The starting design is an antibody Fv modelled against UPF0235 protein GYA66_12135 from Hyphomicrobiales, where it lies across strands, helices and neighbouring loops.

Target sequence: MAPLRTTPKGLFLDVKATPKAARAEVAGIRNGALLVKVTAAPEKGKANAAVAALLAKEMGIPKSAFELVTGDTDRNKSFRLVSHAEAVQSWLEGLRGRLHQE

Starting design: VH: QVQLVQSGAEVKKPGASVKVSCKASGYNFTISSMNWVRQAPGQGLEWMGNIYPEDGDTNYNEKFKNRVTMTRDTSTSTVYMELSSLRSEDTAVYYCARRLVGLLAYWGQGTLVTVSS VL: DIVMTQSPDSLAVSLGERATINCKSSQSLLDSDFDINFVTWYQQKPGQPPKLLIYWASDRVSGVPDRFSGSGSGTDFTLTISSLQAEDVAVYYCQNSLSDVYTFGGGTKVEIK

Structure prediction before any mutation:
Amino acid sequence: MAPLRTTPKGLFLDVKATPKAARAEVAGIRNGALLVKVTAAPEKGKANAAVAALLAKEMGIPKSAFELVTGDTDRNKSFRLVSHAEAVQSWLEGLRGRLHQE
Amino acid sequence: QVQLVQSGAEVKKPGASVKVSCKASGYNFTISSMNWVRQAPGQGLEWMGNIYPEDGDTNYNEKFKNRVTMTRDTSTSTVYMELSSLRSEDTAVYYCARRLVGLLAYWGQGTLVTVSS
Amino acid sequence: DIVMTQSPDSLAVSLGERATINCKSSQSLLDSDFDINFVTWYQQKPGQPPKLLIYWASDRVSGVPDRFSGSGSGTDFTLTISSLQAEDVAVYYCQNSLSDVYTFGGGTKVEIK
């Protein structure tokens, strides 16, 4: 169920990120991706680290749970869930129950 | 069920301080921010600032920056808003509200603070 | 800060009739990267806290009846109640949810005529 995607290589979280935003926040789910704003500059690595840190903070899990798989230099990113997949699933289900996002 | 339960009404004199509490239950307290919004009688809503319970980081509306302090106690799942140097125009209902993906999705019942001489 | 201007300040509408509330922002609330207008609408009944009603200009929160709809883009936004019910008597607020400082419209009081 988007933004989670089951693959032969594990469970992937699909993210659309905007750098240099006024505020760091998870903005919701649209078009099968989790929308994320970060204040970090668009430079490679800074935005990726900021996205992982924000997701970890929002979901209450360690940032090591997220391994960037694609989108190193792209706004469209995918993270493999190395751990805590059930917490991420639960967080997403709670959001959908409140807001009916997809 | 997400619940936000606030402390009771307060009556204060000008120049005093007030500390309003907001106890959270029904979710992981460390997730997202807790926000404070006030509403003077017969008036609209005014955002005062927020606190992230996980690390205590705060962001204040510039209007209140020098008079407001927000804190949390993770052991009791409670946030606090303290407003100092009170004036009569600070008479309002003060709400805590939990943010969900950029939205103020859950609100406490409100705390009336009356400032009068 | 982004100024949110609501009109009218109050509105009296007969049961079953349409209520229309306008909200104008001092700058665009369209995030062109996400193609989302970051406008939020709240309903507040007497003696109660505000209740989240519509987000992203047009999306209803779970449990909100279909008679509530939001529309608009950029700086001009509208909340419509297609057939006013008695339980819809409330004050309605629009809110800027784009910037790091949340700002609210002045509110529109909706009453039964």

All structures and binding outcomes here come from computation, not from measurement. Binder residues carry H: (heavy chain) or L: (light chain), target residues have no prefix, and numbering is sequential along each chain.

At the centre, H:Val101 of CDR-H3 nestles against strand residues Val26, Ala27 and Gly28 and helix residues Trp91 and Leu95. CDR-H3 and CDR-L2 share the adjacent Arg98 and Leu99. CDR-L1 covers the strands around Lys16, Arg30 and Lys37, CDR-L3 meets Arg23, and CDR-H2 reaches Lys57 on another helix. Each trial modifies the best design so far, called the template, and is compared with it.

Trial 1, L:V61I, is predicted to be strongly deleterious. In CDR-L2, L:Val61 rests against Leu99. Isoleucine adds only a methylene group, yet the variant cannot be placed reliably on the target, so the cause is unclear.

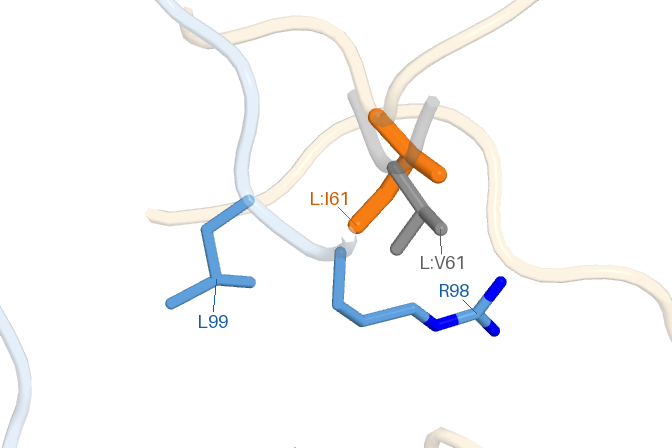
L:V61I beside Arg98 and Leu99, with the old side chain gray, the new one orange and target residues blue. Dashes in these pictures mark polar contacts in a single prediction; the text follows the consensus of the predictions, so the two can differ.

Trial 2, H:D57K, comes out behind in the prediction. Neither side chain at this CDR-H2 position holds a steady target contact, but CDR-L2 loses packing on Leu99 and Gln101 and a backbone hydrogen bond with Arg98. A positive charge may be unwelcome in a loop facing Lys57, although that does not explain the distant losses.

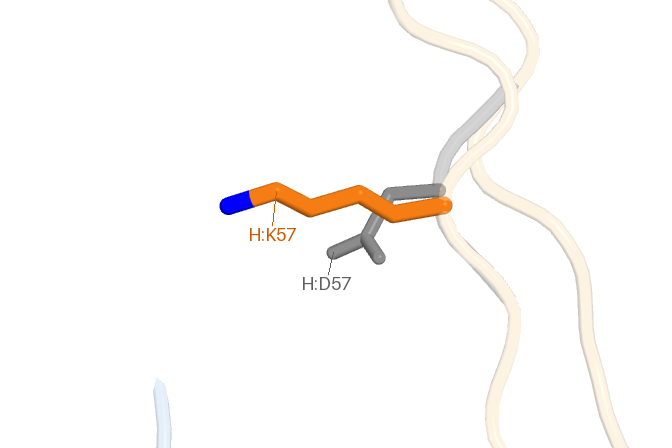
H:D57K, with the old binder laid onto the new pose and no target residue close enough to draw.

Trial 3 combines H:A105L with L:I36V and underperforms in silico. In CDR-H3, H:Leu105 keeps the backbone hydrogen bond to Arg98 and adds packing against Arg98 and Leu99, while the shortened L:Val36 of CDR-L1 still touches Arg30. However, H:Leu103 and L:Val61 both let go of Leu99, so the new leucine may merely displace existing partners.

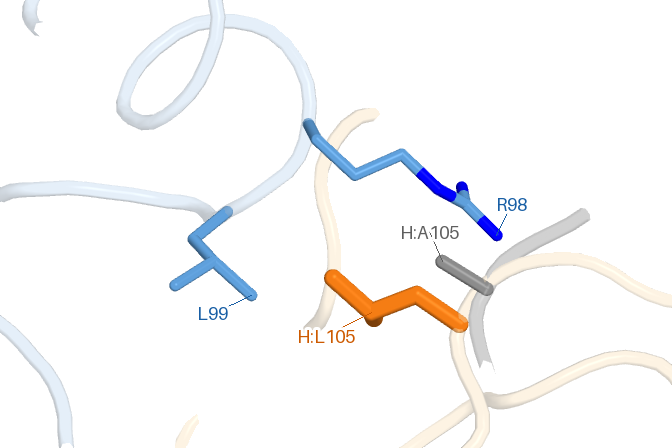
H:A105L with target Arg98 and Leu99.

In trial 4, L:S99Q is predicted to be deleterious. L:Ser99 of CDR-L3 hydrogen-bonds to Arg23 through its backbone, which glutamine could do in principle. The variant's placement is too uncertain to show what changes, but a backbone contact evidently does not guarantee that a side chain is freely replaceable.

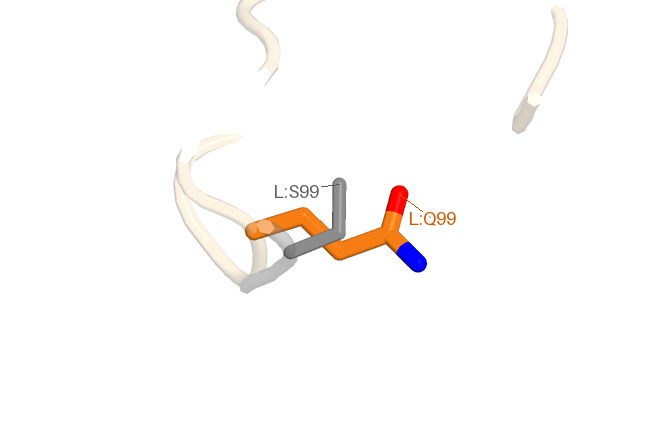
L:S99Q, with no target residue near enough to draw.

Trial 5 pairs H:V101A with H:A105L and comes out behind in the prediction. Alanine only grazes the patch that valine fills, and no longer reaches Trp91. H:Leu105 again contacts Leu99 as H:Leu103 loses it, this time without the backbone bond to Arg98. Reduced hydrophobic burial is a plausible cost, though either mutation could contribute.

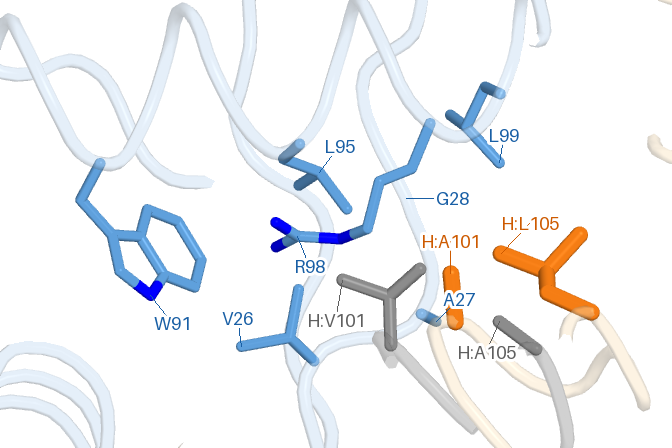
H:V101A and H:A105L among target Val26, Ala27, Gly28, Trp91, Leu95, Arg98 and Leu99.

Trial 6, H:V101A with L:V61I, underperforms in silico. Alanine retains only Ala27 from the central patch. L:Ile61 stays against Leu99, but its neighbour L:Ser62 loses its hydrogen bonds to the Arg98 backbone. The pair does less harm than L:V61I alone, which the contacts do not explain and which warns against simply adding up the effects of mutations.

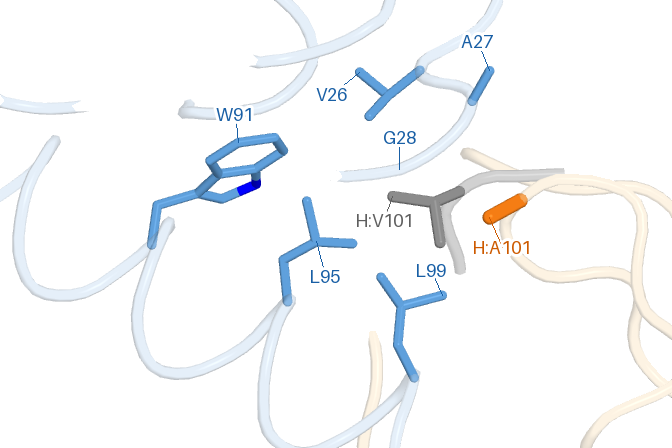
H:V101A with target Val26, Ala27, Gly28, Trp91, Leu95 and Leu99.

Trial 7, H:Y106E, falls far behind in the prediction. H:Tyr106 of CDR-H3 lies against Arg98, and the glutamate variant finds no dependable binding arrangement. Although glutamate can pair with arginine, its charge apparently cannot replace the broad face of a ring here.

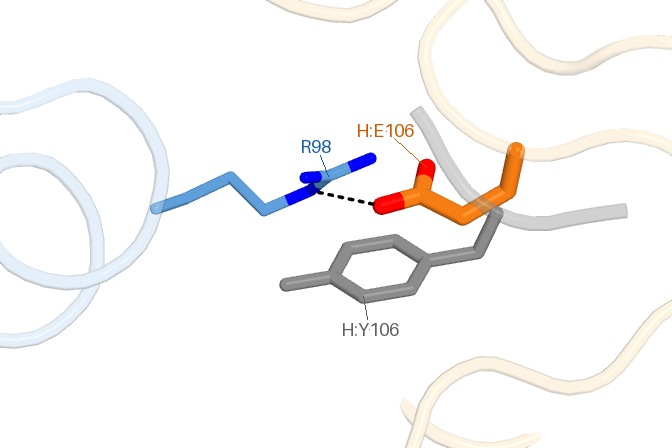
H:Y106E beside target Arg98.

In trial 8, H:T30I and L:I36V together are predicted to be deleterious. In the template, H:Thr30 of CDR-H1 only brushes Lys57, and L:Ile36 leans on Arg30. The new contacts cannot be read with confidence. L:I36V has now appeared in two unfavorable pairs, but neither separates its effect from its partner's.

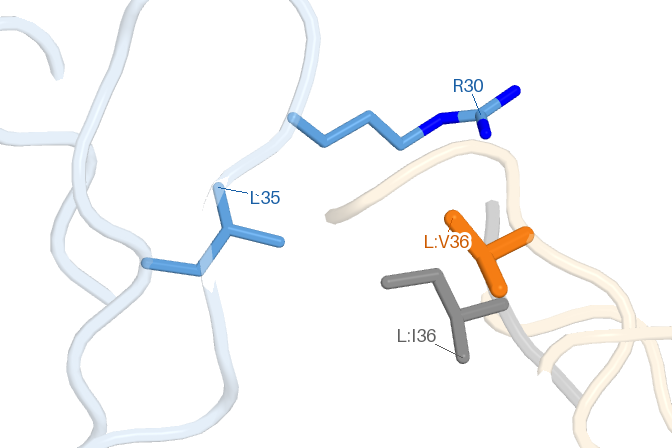
L:I36V with target Arg30 and Leu35.

Trial 9, H:V101L, underperforms severely in silico. Leucine is hydrophobic like valine, but it is longer and branches farther from the backbone, and the modelled complex becomes unreliable. Together with the alanine variants, this suggests that the space between Val26, Trp91 and Leu95 selects for shape as well as hydrophobicity.

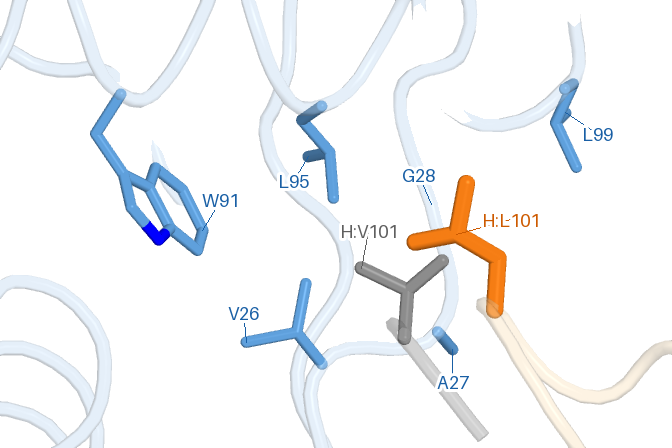
H:V101L among target Val26, Ala27, Gly28, Trp91, Leu95 and Leu99.

In trial 10, H:Y106V is predicted to be strongly deleterious. The ring that rests on Arg98 is removed, and no trustworthy pose emerges. Since neither an acid nor a small hydrophobe substitutes for tyrosine, its large aromatic surface is probably what matters.

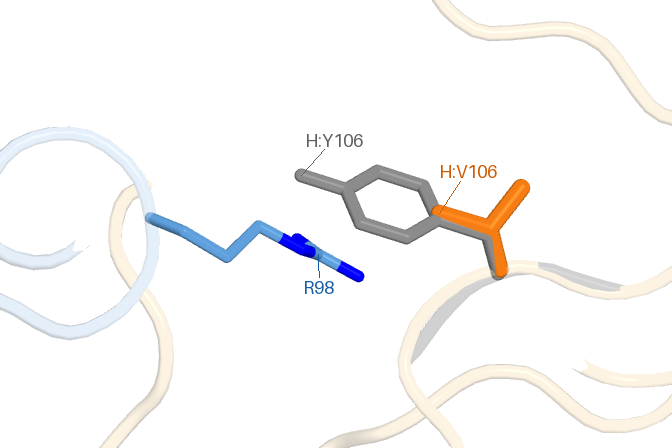
H:Y106V beside target Arg98, with the variant laid onto the earlier design's pose.

Trial 11 joins H:L103Q to L:D35E and comes out far behind in the prediction. The first mutation puts a polar amide where leucine meets Leu99. The second lengthens a CDR-L1 residue whose backbone bonds to Arg30. Lost hydrophobic contact or a disturbed loop could be responsible, but the variant's uncertain placement leaves this open.

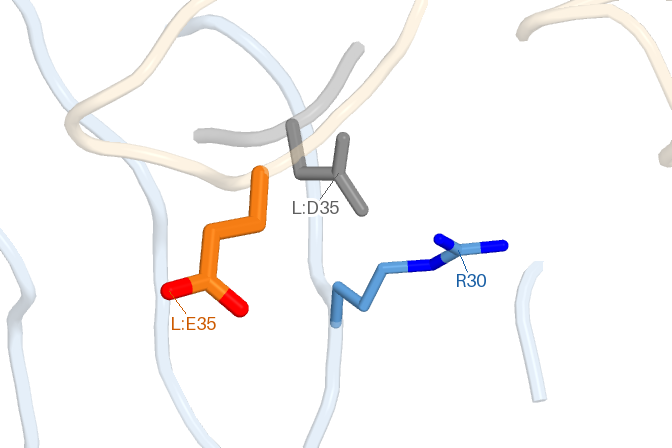
L:D35E next to target Arg30.

Trial 12, H:S32L with L:F34H, underperforms by a wide margin in silico. H:Ser32 only skims Glu58 in the template, whereas L:Phe34 spreads over Lys16, Leu35 and Lys37 and bonds to Arg30 through its backbone. Smaller, more polar histidine may suit leucine and the lysines' hydrocarbon stems less well. Without a reliable complex or separate variants, that remains an inference.

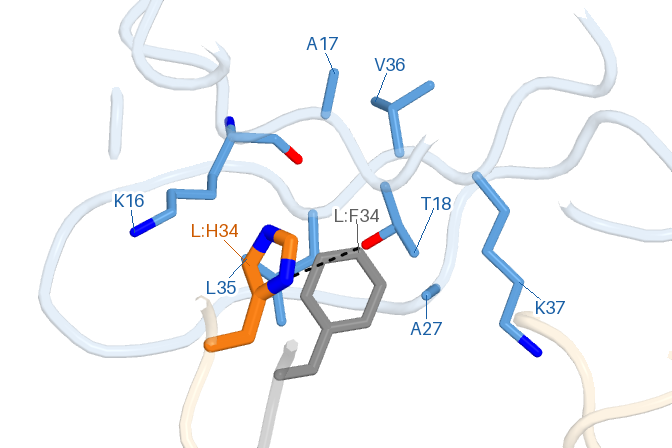
L:F34H with nearby target residues, including Lys16, Ala27, Leu35 and Lys37.

Trial 13, L:D33F, is predicted to be neutral. This CDR-L1 position keeps its backbone bond to Lys16 and exchanges a salt bridge with Arg75 for packing against Lys16, Ala17, Thr18 and Arg75. Elsewhere, CDR-L2 loses contacts with Leu99 and His100. Gains and losses appear to cancel, and the starting design remains the template.

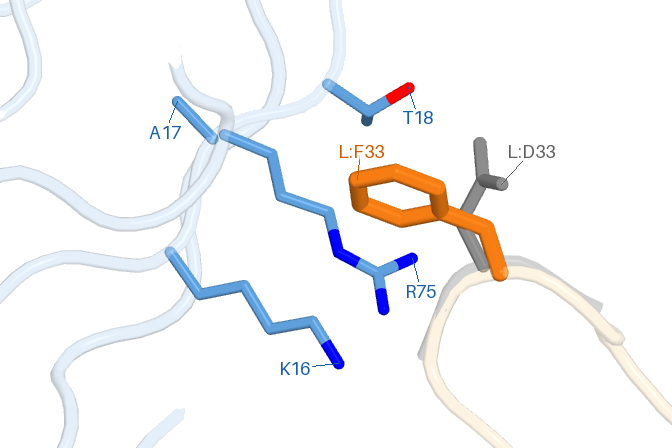
L:D33F with target Lys16, Ala17, Thr18 and Arg75.

In trial 14, L:F38W plus L:V61Y comes out behind in the prediction. The tryptophan in CDR-L1 keeps Ala27 but loses Lys37, and the tyrosine contacts Arg98 in place of Leu99. CDR-H3 also changes: H:Leu100 leaves Leu95, H:Leu103 leaves Leu99, and H:Ala105 loses its bond to Arg98. The added bulk may disturb how the two chains share this helix end.

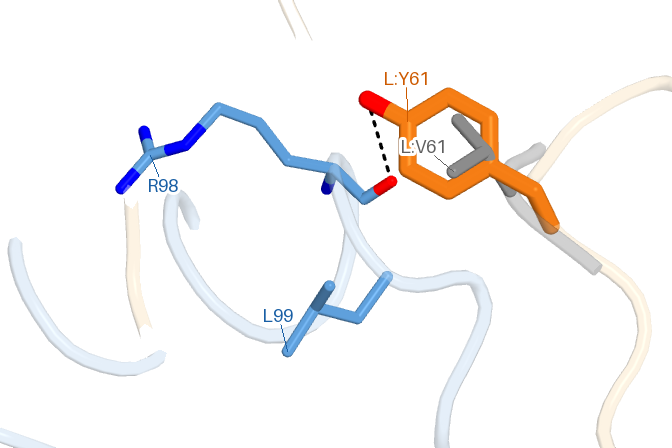
L:V61Y beside target Arg98 and Leu99.

Trial 15, H:E54Y with L:F38L, comes out far ahead in the prediction, and both mutations enter the template. Whereas H:Glu54 of CDR-H2 hardly reaches Lys57, tyrosine lies across Ala56, Lys57, Gly60 and Ile61 and hydrogen-bonds to the Ile61 backbone. Such chemistry suits a helix running into a loop, where a ring can cover the surface while its hydroxyl finds exposed backbone.

The smaller L:Leu38 gives up Ala27 and only grazes Lys37. Elsewhere, H:Ser32 gains a backbone bond with Lys57, H:Leu100 reaches Leu99, and L:Asp33 bonds to Thr18. The new tyrosine contacts offer a plausible explanation, but the mutations are not tested separately, so the gain belongs to the pair.

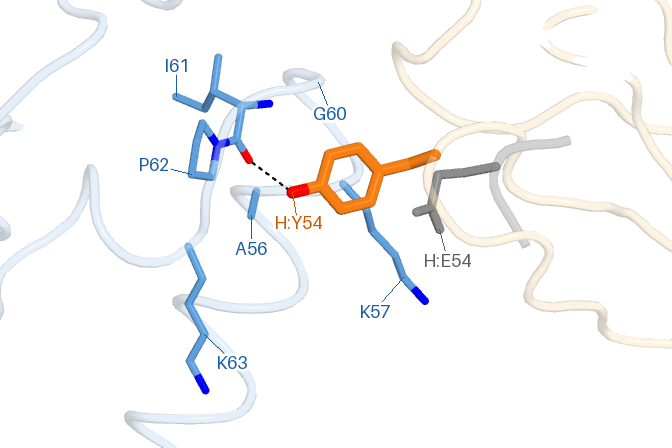
H:E54Y with target Ala56, Lys57, Gly60, Ile61, Pro62 and Lys63.

Trial 16, L:S97V, runs level with the new template in silico and is not kept. Serine and valine both bond to Arg23 through the CDR-L3 backbone, which may explain the tolerance. A salt bridge between H:Arg99 and Glu58 disappears without an evident net cost.

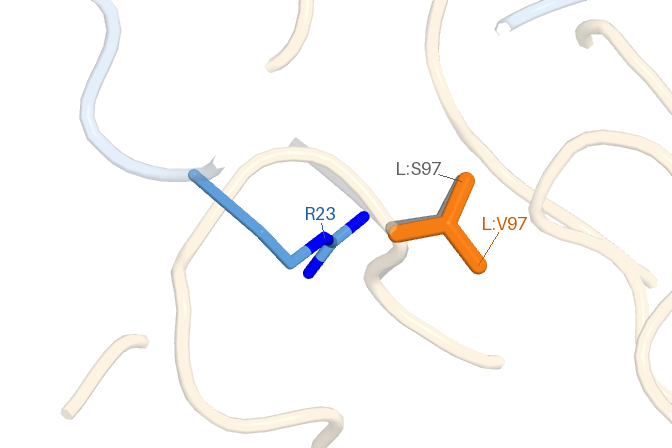
L:S97V next to target Arg23.

In trial 17, H:A105Y is predicted to be beneficial and joins the template. Tyrosine trades alanine's backbone bond to Arg98 for packing against that residue, and neighbouring H:Tyr106 gains a hydrogen bond to it. Backbone bonds also form from H:Gly102 to Val26 and from L:Phe34 to Arg30. These gains apparently outweigh the lost contacts of H:Ile31 with Trp91, H:Ser32 with Glu58 and H:Asp55 with Lys57. Unlike the earlier leucine variants, this one leaves H:Leu103 on Leu99, although those had a different template and accompanying mutations.

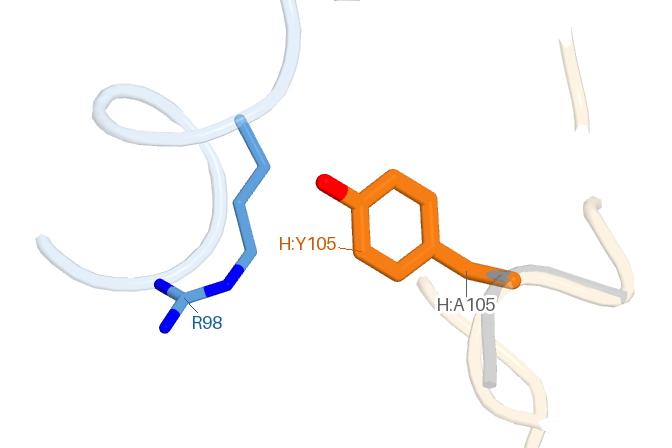
H:A105Y beside target Arg98.

Trial 18, H:Y52R with H:L100Y, is predicted to be strongly deleterious and is discarded. H:Tyr52 rests on Lys57, whereas arginine finds no lasting partner, perhaps because like charges repel. H:Tyr100 contacts and hydrogen-bonds to Arg98 but abandons leucine's hydrophobic partners, Leu95 and Leu99. H:Ser32 also loses its backbone bonds with Lys57 and Glu58. Either mutation could account for the decline.

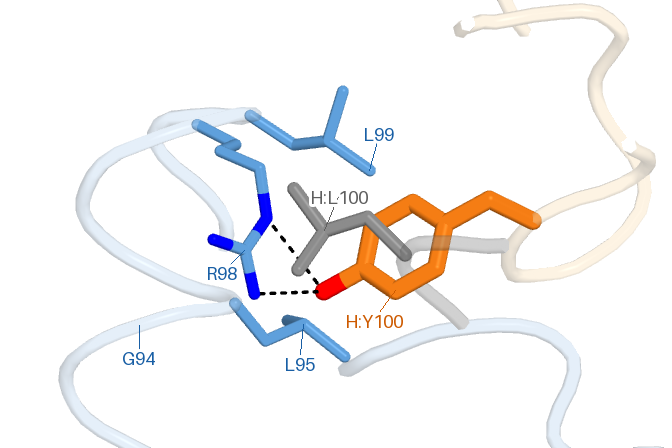
H:L100Y with target Gly94, Leu95, Arg98 and Leu99.

The best design overall is that of trial 17, carrying H:E54Y, H:A105Y and L:F38L. It far outperforms the starting design in silico, and its interface is predicted with confidence.

Final design: VH: QVQLVQSGAEVKKPGASVKVSCKASGYNFTISSMNWVRQAPGQGLEWMGNIYPYDGDTNYNEKFKNRVTMTRDTSTSTVYMELSSLRSEDTAVYYCARRLVGLLYYWGQGTLVTVSS VL: DIVMTQSPDSLAVSLGERATINCKSSQSLLDSDFDINLVTWYQQKPGQPPKLLIYWASDRVSGVPDRFSGSGSGTDFTLTISSLQAEDVAVYYCQNSLSDVYTFGGGTKVEIK

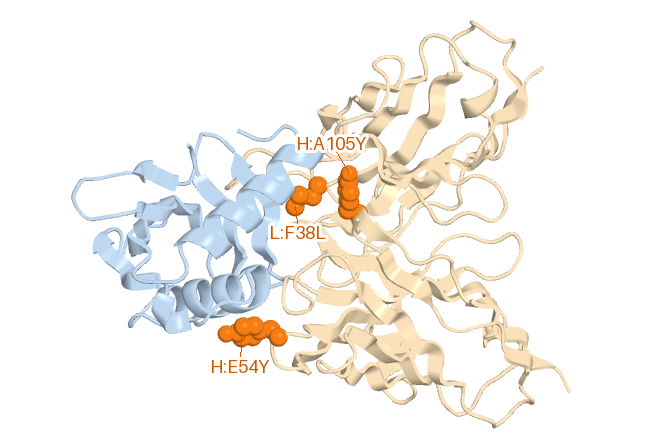
The whole final complex, with the target pale blue, the binder pale orange and the side chains changed by H:E54Y, H:A105Y and L:F38L as orange spheres.

Against this target, the predictions favor a closely fitted aliphatic centre flanked by aromatic rings. H:Val101 fills the space between strand and helix, while H:Leu100, H:Leu103 and L:Val61 gather around Leu95 and Leu99. Tyrosines suit the long basic side chains nearby, with H:Tyr105 and H:Tyr106 on Arg98 and H:Tyr52 and H:Tyr54 on Lys57. H:Tyr54, favored together with L:Leu38, also reaches the Ile61 backbone. On the strands, L:Phe34 provides a nonpolar face, and hydrogen bonds from CDR-L1, CDR-L3 and L:Ser62 complete the interface.

The predictions disfavor resizing H:Val101, enlarging L:Val61 or L:Ser99, and removing the ring of H:Tyr106. Variants that add positive charge to CDR-H2 or put more polar residues at the hydrophobic contacts also fall behind, though most carry a second mutation. L:Asp33 and L:Ser97 tolerate the replacements tried, without gain. Added bulk is favored where it extends the contact surface and leaves the central packing intact.